# Shaping a minibinder against a CBS domain-containing protein

The surface this binder covers is a patch of helices and loops on a CBS domain-containing protein from *Bradyrhizobium*, where hydrophobic side chains lie among charged and polar ones. The binder has 88 residues, and each candidate is made from the current lead and compared with it. All structures and shifts in binding here come from computation, not measurement.

Target sequence: MKSWRKAIVGTDATVSEAIAAIESGSIQVALVLDASSRLVGIVTDGDIRRGLLRGMQLSGLATEVMNRSAVSAPATLSREERLHLMRQKSIKQLPLLDGNGQLIGVETFDELIEAPHYPNPVLIMAGGLGERLGALTRERPKPMLNVGGRPLLETIIRNVVQQGFRNIFISVNYRAEMIVEHFGDGSAVGAAIQYVHEAERLGTAGALGLLPQRPELPVVVTNGDILTTINYGALLDFHNGTAAQATMAVREHKVHVPYGVVTASDGYLETIREKPTESWYVSAGIYVVGPTVFDHVERGVRIDMPSVLERVVANKGRVAVYPIREYWLDIGRMEDFEQAHAEFNEVFP

Starting binder: GRPVRVERSASGRLLLVLPADERAGFLFVFESEDHDPETDDPADIRRALRNLYLVDRDGEQTPITRPDLIEALVEVLARELRAERARR

Predicted starting complex, target first:
């Protein structure tokens, strides 16, 4: 799903805000709109680079680096007409405007001619019991619970396929036959699915040891109970741009303390912080696992992902940390399940 | 707009601070073994760079992953470090 709405900035946006929009929007540009949602210009990463290298400040206005003459089109053009225009003008993003010049969509060249393609395997861990969901999971695995009109696992699979992944491994245990019957070989959802049967619970990383062959490429790993809009391609690209053997996606968990927080030493006051927000990075349950990480996982042996990653670090390897801000919800309790239902159509249009 | 400045942490991280908000900026996280804290050479900075983030005023971090943006921000950091050294 293209997130072109996240690429929108106002005419008072700074270069730094345009950078954030380019990274968030997934269409490689920032879209500058006026107060009436009319398109004023487009900013590419190249436009920003050229401005900054010429001495422009990060606090400068995005409108000072933008292309004011960007090609656009009415939304009524056919696919063939849009493709012809984009080829003729050598453009990769085509804003779609209504009769008042208001932005109503963006077409990308890649979207029109081909989907992204990643040869990397994806391992989805769908073997959990879901005990905290009570009666909802008595007769079906948690990943098979319906959210937004389809099984949670189906939403996860369709998302990774839409992002260009095809080779999917699903680790199954509890009520595995229901998962296998629903997805088959994966062709109905555009994937090639293979199943990894855990005859016993092997922890949060033991399924890695059950893959039929040692992967030669990094593997994207996700828990089967996470509803997220993360860009898996960006995560993979981040991993490949580092020297790390694995990358852990993390999210910020914040707690507001409505009181003065006291630090004491030897029974005496050191500091008071009034009404602080404490935060920690916590695992998002999403990883990229390089081929050498498999040296730390044995077939049929129980192990959890934190232990695997700690072994990498203990063996002088590196684990990169990738903070995420995208929608993320771990379906662990009834409240989370209800939240996912309430938010589904807004998050996954 | 005002020029950015560089803040240093004890852990060797560098923050290019936005002038409108002292807690916001671009955070450079380095491999500790490869990082020369005195370098203002873009190639050395890029070699040692582990992660680059946009940090907002609430401390939320957005990874910067696009190569052209990383290159540009490394050059900006190098430029500001050279300017800082010249003022000493």
């Amino acid at each position: 799903m293209k997130s072109w709405r996240k690429a929108i900035v106002g005419t008072d946006a700074t270069v730094s805000e345009a950078i954030a929009a380019i990274e968030s929007g997934s269409i490689q540009v920032a879209l500058v709109l006026d107060a009436s949602s009319r398109l004023v210009g487009i900013v590419t990463d190249g436009d920003i680079r050229r401005g900054l290298l010429r001495g422009m400040q990060l606090s400068g206005l995005a409108t000072e680096v933008m292309n004011r003459s960007a090609v656009s089109a009415p939304a009524t053009l056919s696919r063939e007409e849009r493709l012809h225009l984009m080829r003729q003008k050598s453009i990769k993003q085509l804003p779609l405007l209504d009769g008042n010049g208001q932005l109503i969509g963006v077409e990308t060249f890649d979207e029109l001619i081909e989907a992204p393609h990643y040869p990397n395997p994806v391992l989805i861990m769908a073997g959990g019991l879901g005990e905290r969901l009570g009666a909802l999971t008595r007769e079906r695995p948690k990943p098979m619970l319906n959210v937004g009109g389809r099984p949670l696992l189906e939403t996860i699979i369709r998302n990774v396929v839409q992002q260009g992944f095809r080779n999917i491994f699903i680790s199954v245990n509890y009520r595995a036959e229901m998962i296998v019957e629903h997805f088959g070989d994966g062709s109905a959802v555009g994937a090639a699915i293979q199943y990894v049967h855990e005859a016993e619970r092997l922890g949060t990383a033991g399924a890695l040891g059950l893959l039929p062959q040692r992967p030669e490429l990094p593997v994207v790993v996700t828990n089967g109970d996470i509803l997220t809009t993360i860009n898996y391609g960006a995560l993979l690209d981040f991993h490949n741009g580092t020297a790390a053997q694995a990358t852990m996606a993390v999210r910020e968990h914040k707690v507001h303390v409505p009181y003065g927080v006291v630090t004491a030493s030897d029974g005496y006051l050191e500091t008071i912080r009034e009404k602080p927000t404490e935060s920690w990075y916590v695992s998002a349950g999403i990883y990229v696992v390089g081929p050498t990480v498999f040296d730390h996982v044995e077939r049929g042996v129980r192990i959890d992902m934190p232990s695997v990653l700690e072994r990498v670090v203990a063996n002088k390897g590196r684990v990169a940390v990738y903070p995420i801000r995208e929608y993320w919800l771990d379906i662990g309790r009834m409240e989370d399940f209800e939240q996912a239902h309430a938010e589904f159509n807004e998050v996954f249009p | 707009g005002r020029p950015v400045r560089v803040e240093r942490s004890a852990s060797g991280r560098l923050l290019l601070v936005l002038p409108a908000d002292e807690r916001a900026g671009f955070l450079f996280v380095f491999e500790s073994e490869d990082h020369d804290p005195e370098t203002d050479d873009p190639a050395d900075i890029r070699r040692a760079l582990r992660n680059l983030y946009l940090v907002d005023r609430d401390g939320e971090q957005t990874p910067i992953t696009r190569p052209d943006l990383i290159e540009a921000l490394v050059e900006v950091l190098a430029r500001e470090l050279r300017a800082e050294r010249a003022r000493r």

## Leucine 18 to arginine

Binder Leu18, on the second strand, rests against the target's Ser16 and Leu58. What happens if it becomes arginine?

The modelled interface deteriorates, and the starting design remains the lead. No reliable bound arrangement emerges, perhaps because a long, charged side chain makes a poor neighbour for target Leu58.

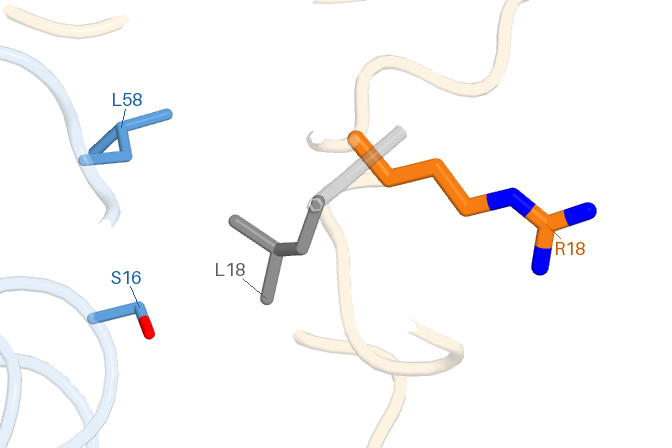
Leucine 18 to arginine, overlaid on the earlier pose, with the old side chain gray, the new one orange and target Ser16 and Leu58 blue. Only one of the repeated predictions is pictured each time, with dashes for its possible hydrogen bonds; the discussion ignores those that don't recur across predictions.

## Phenylalanine 26 to isoleucine

From a binder loop, Phe26 touches target Ser16, Ile19 and Leu58. How does a smaller, branched isoleucine compare?

The modelled interface improves greatly, and this candidate becomes the current lead. Ile26 keeps only the Leu58 contact, but the binder shifts: its Ala20, Leu54 and Ile64 now meet target Leu58, Ser16 and Ile19, respectively, while some other contacts lapse. Removing the ring may let the whole binder settle more comfortably.

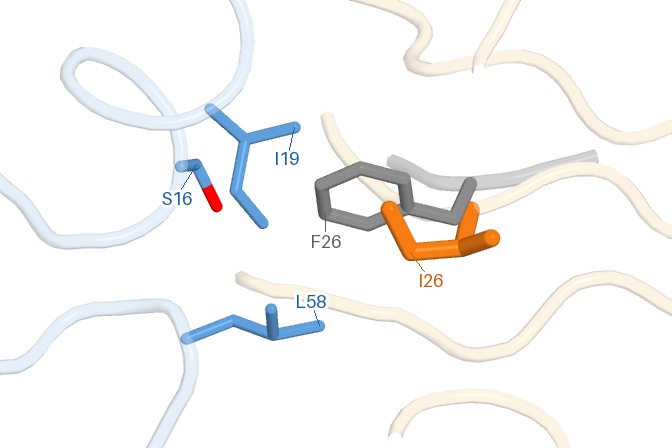
Phenylalanine 26 to isoleucine, beside target Ser16, Ile19 and Leu58.

## Threonine 65 to lysine

The binder's loop residue Thr65 hydrogen-bonds to target Glu23 through both backbone and side chain. What does lysine do beside this acid?

The modelled interface is essentially unchanged, so threonine stays. Lysine keeps the backbone bond, loses the other and forms no salt bridge, suggesting that the backbone matters more here.

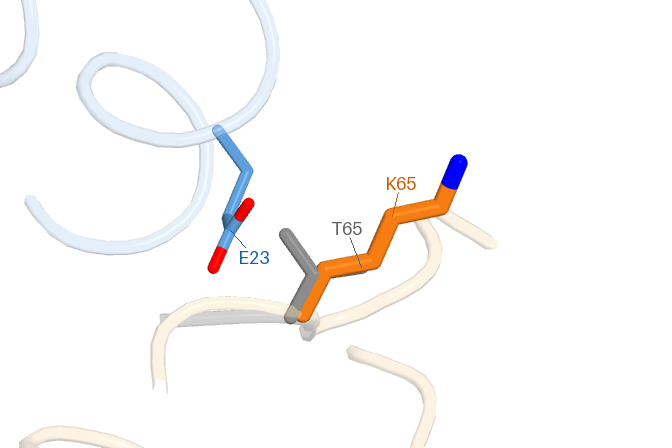
Threonine 65 to lysine, next to target Glu23.

## Leucine 69 to tyrosine

On the binder's second helix, Leu69 nestles among target Ile19, Asp45 and Ile48. What follows when it becomes tyrosine?

This change makes the modelled interface deteriorate and is dropped. Tyrosine keeps those partners and adds target Glu23, while contacts rearrange around target Thr14, Ser16 and Leu58. The larger ring may fit less easily, though the contacts alone do not establish that.

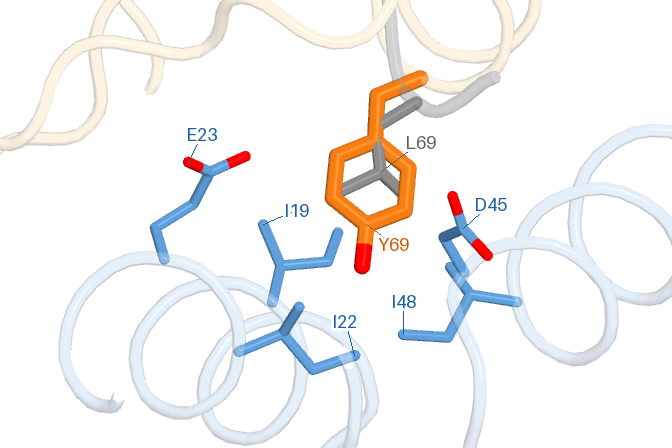
Leucine 69 to tyrosine, among target Ile19, Ile22, Glu23, Asp45 and Ile48.

## Leucine 69 to glutamate

And if the same leucine, lying against target Ile19, Asp45 and Ile48, becomes glutamate?

The modelled interface deteriorates sharply, and leucine is retained. The binder cannot be placed with confidence. Glutamate would probably bury a charge against two isoleucines while repelling target Asp45. Together, the two replacements suggest a site suited to a medium-sized hydrophobic side chain.

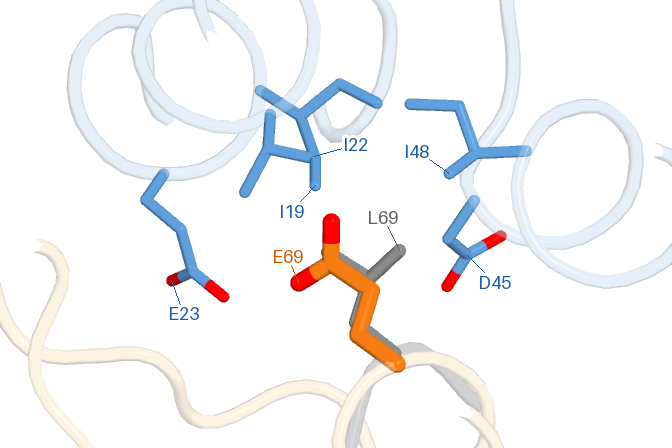
Leucine 69 to glutamate, overlaid on the earlier pose with target Ile19, Ile22, Glu23, Asp45 and Ile48.

## Isoleucine 64 to asparagine

In the current lead, the loop residue Ile64 leans on target Ile19. How does asparagine, similar in size but polar, fare?

A large deterioration of the modelled interface follows, so isoleucine stays. The prediction settles on no dependable complex. An amide gives up bonds to water when buried, and the side chain of target Ile19 offers none in return, which may explain the loss.

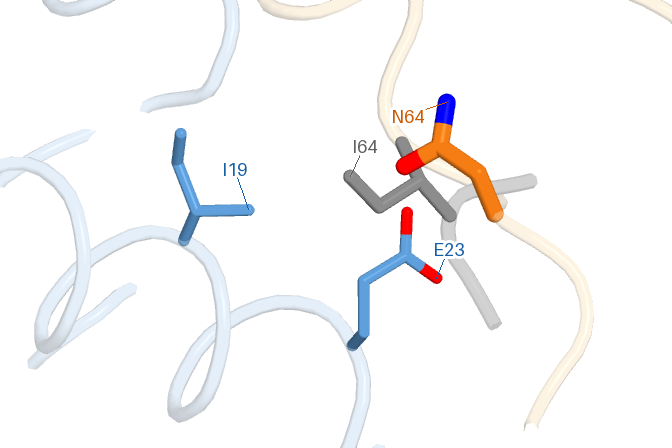
Isoleucine 64 to asparagine, superimposed on the earlier pose near target Ile19 and Glu23.

## Glutamate 75 to tryptophan

Glu75, on the binder's second helix, touches target Leu53. Does tryptophan make a difference?

The modelled interface holds about level, and the lead stands. Tryptophan touches the same leucine, while a few contacts elsewhere disappear, including the salt bridge from binder Glu71 to target Arg49. Those losses may offset any benefit from the added hydrophobic surface.

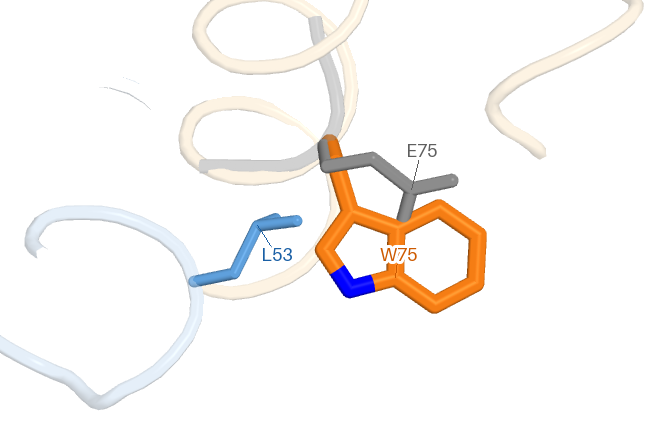
Glutamate 75 to tryptophan, beside target Leu53.

## Glycine 25 to proline

Gly25 sits in a binder loop without lasting target contact. What comes of exchanging flexible glycine for rigid proline?

The modelled interface is neither better nor worse to speak of, and glycine remains. Proline makes no stable contact either. Other binder residues trade places against target Ser16 and Leu58, apparently an even exchange.

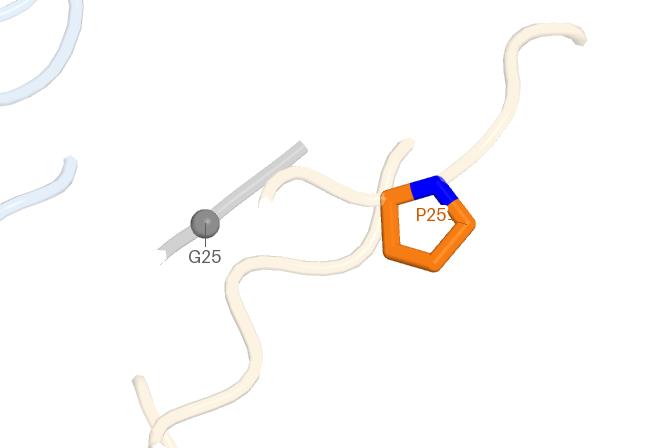
Glycine 25 to proline, with the old binder laid onto the new pose.

## Leucine 14 to tyrosine

Leu14, on the binder's second strand, likewise has no consistent partner on the target. What does tyrosine bring here?

The modelled interface deteriorates severely, and the change is discarded. Tyrosine finds no partner either, and the only loss is binder Arg66's packing against target Glu23. That hardly explains so large an effect; a disturbance of the binder's own fold is one possibility.

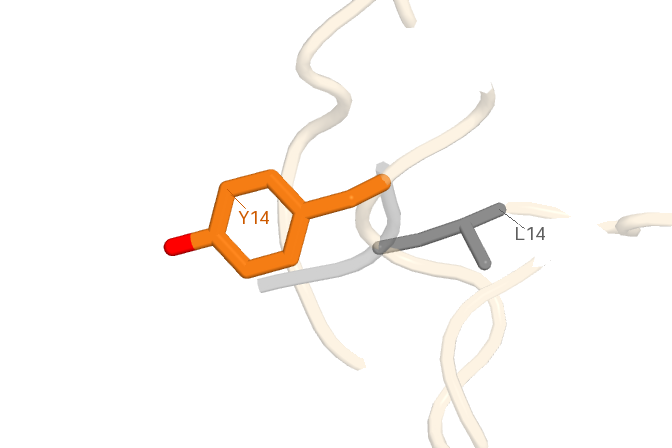
Leucine 14 to tyrosine, with no target residue near enough to show.

## Aspartate 68 to isoleucine

Asp68, on the binder's second helix, lies against target Asp45 and Arg49, one like charge and one opposite. How does uncharged isoleucine do between them?

The modelled interface improves, making this the current lead. Isoleucine touches both residues, although binder Glu71 loses its salt bridge to target Arg49 and binder Ala72 leaves target Leu52. The likely gain is relief from repulsion between the two aspartates.

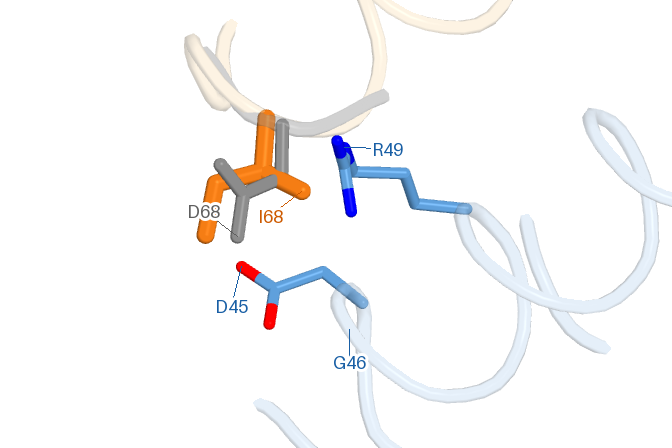
Aspartate 68 to isoleucine, with target Asp45, Gly46 and Arg49.

## Arginine 66 to serine

The binder's loop residue Arg66 touches target Glu23, Gln28 and Asp45, with a backbone hydrogen bond to Glu23 and a salt bridge to Asp45. What if it shrinks to serine?

The modelled interface comes out much the same, and arginine stays. Serine loses the packing but preserves the backbone bond and hydrogen-bonds to Asp45, which may compensate for the missing salt bridge.

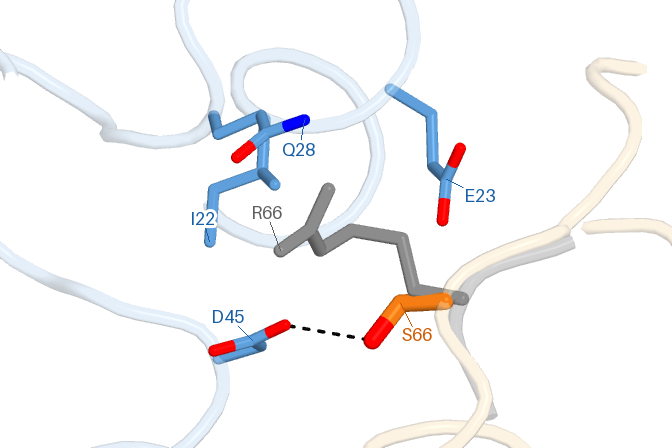
Arginine 66 to serine, among target Ile22, Glu23, Gln28 and Asp45.

## Isoleucine 68 to threonine

Binder Ile68 now rests on target Asp45 and Arg49. Where does a smaller, more polar threonine leave things?

There is no appreciable difference in the modelled interface, so isoleucine carries forward. Threonine keeps both contacts. This supports the inference that shedding the negative charge matters more here than adding hydrophobic bulk.

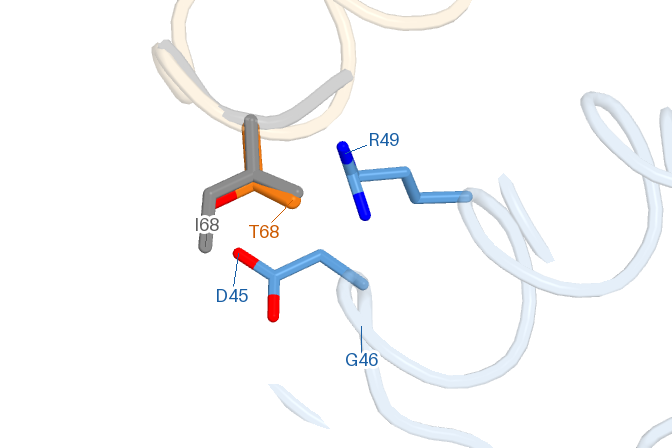
Isoleucine 68 to threonine, beside target Asp45, Gly46 and Arg49.

## Threonine 39 to aspartate

Thr39 occupies a binder loop with no persistent target contact. What is the effect of aspartate there?

With this change the modelled interface improves, and the candidate takes the lead. Asp39 has no steady partner either. Elsewhere, binder Asp21 gains hydrogen bonds to target Thr14 and Ser16, while some packing on target Ser16 and Leu58 is lost. The same rearrangement accompanies the unfavorable tyrosine at binder position 69, so these contacts alone cannot explain the gain.

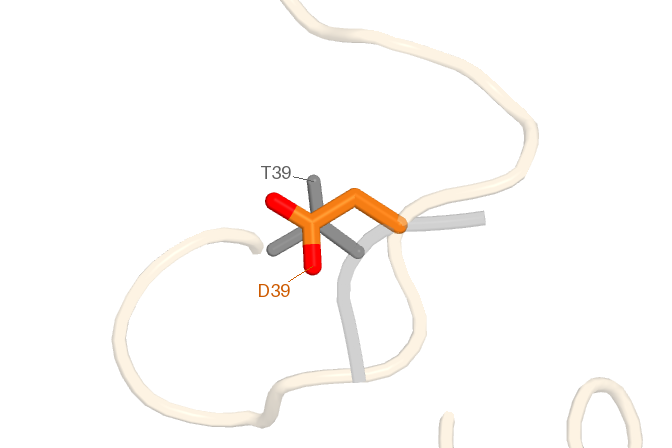
Threonine 39 to aspartate, with no target residue close enough to draw.

## Alanine 72 to aspartate

Ala72, on the binder's second helix, touches target Arg49. How does aspartate fare beside that positive charge?

The modelled interface deteriorates steeply, and alanine is kept. No trustworthy pose results. A salt bridge needs suitable geometry as well as opposite charges, and aspartate may instead be crowded and partly buried near target Leu52.

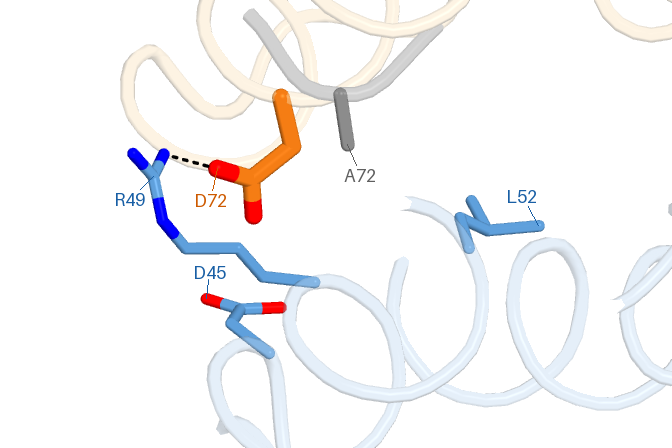
Alanine 72 to aspartate, overlaid on the earlier pose with target Asp45, Arg49 and Leu52.

## What this target wants from a binder

The best candidate combines phenylalanine 26 to isoleucine, aspartate 68 to isoleucine and threonine 39 to aspartate. Its interface is confidently predicted and ranks far above the starting design's.

Final binder: GRPVRVERSASGRLLLVLPADERAGILFVFESEDHDPEDDDPADIRRALRNLYLVDRDGEQTPITRPILIEALVEVLARELRAERARR

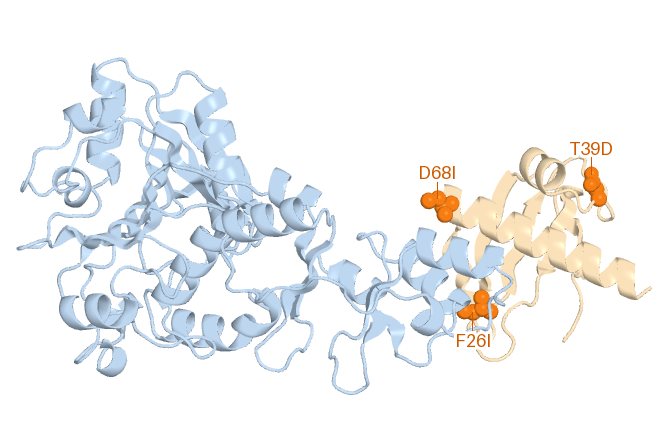
The final complex, with the target pale blue, the binder pale orange and side chains that differ from the start as orange spheres.

The predictions favor a hydrophobic centre, with binder Leu69 against target Ile19 and Ile48 and binder Ile64 nearby. Binder Phe28, Leu73 and Val76, none of them varied, extend the packing over target Leu58 and Leu52. The backbone at binder positions 65 and 66 holds target Glu23, with some freedom in the side chains.

Elsewhere on the binder, the predictions favor isoleucine over phenylalanine at 26, an uncharged residue at 68 facing target Asp45, and small alanine at 72. They disfavor arginine at 18, asparagine at 64, tyrosine at 69 and acids at 69 or 72. Positions without steady target contact count too: leucine is preferred to tyrosine at 14, and aspartate to threonine at 39.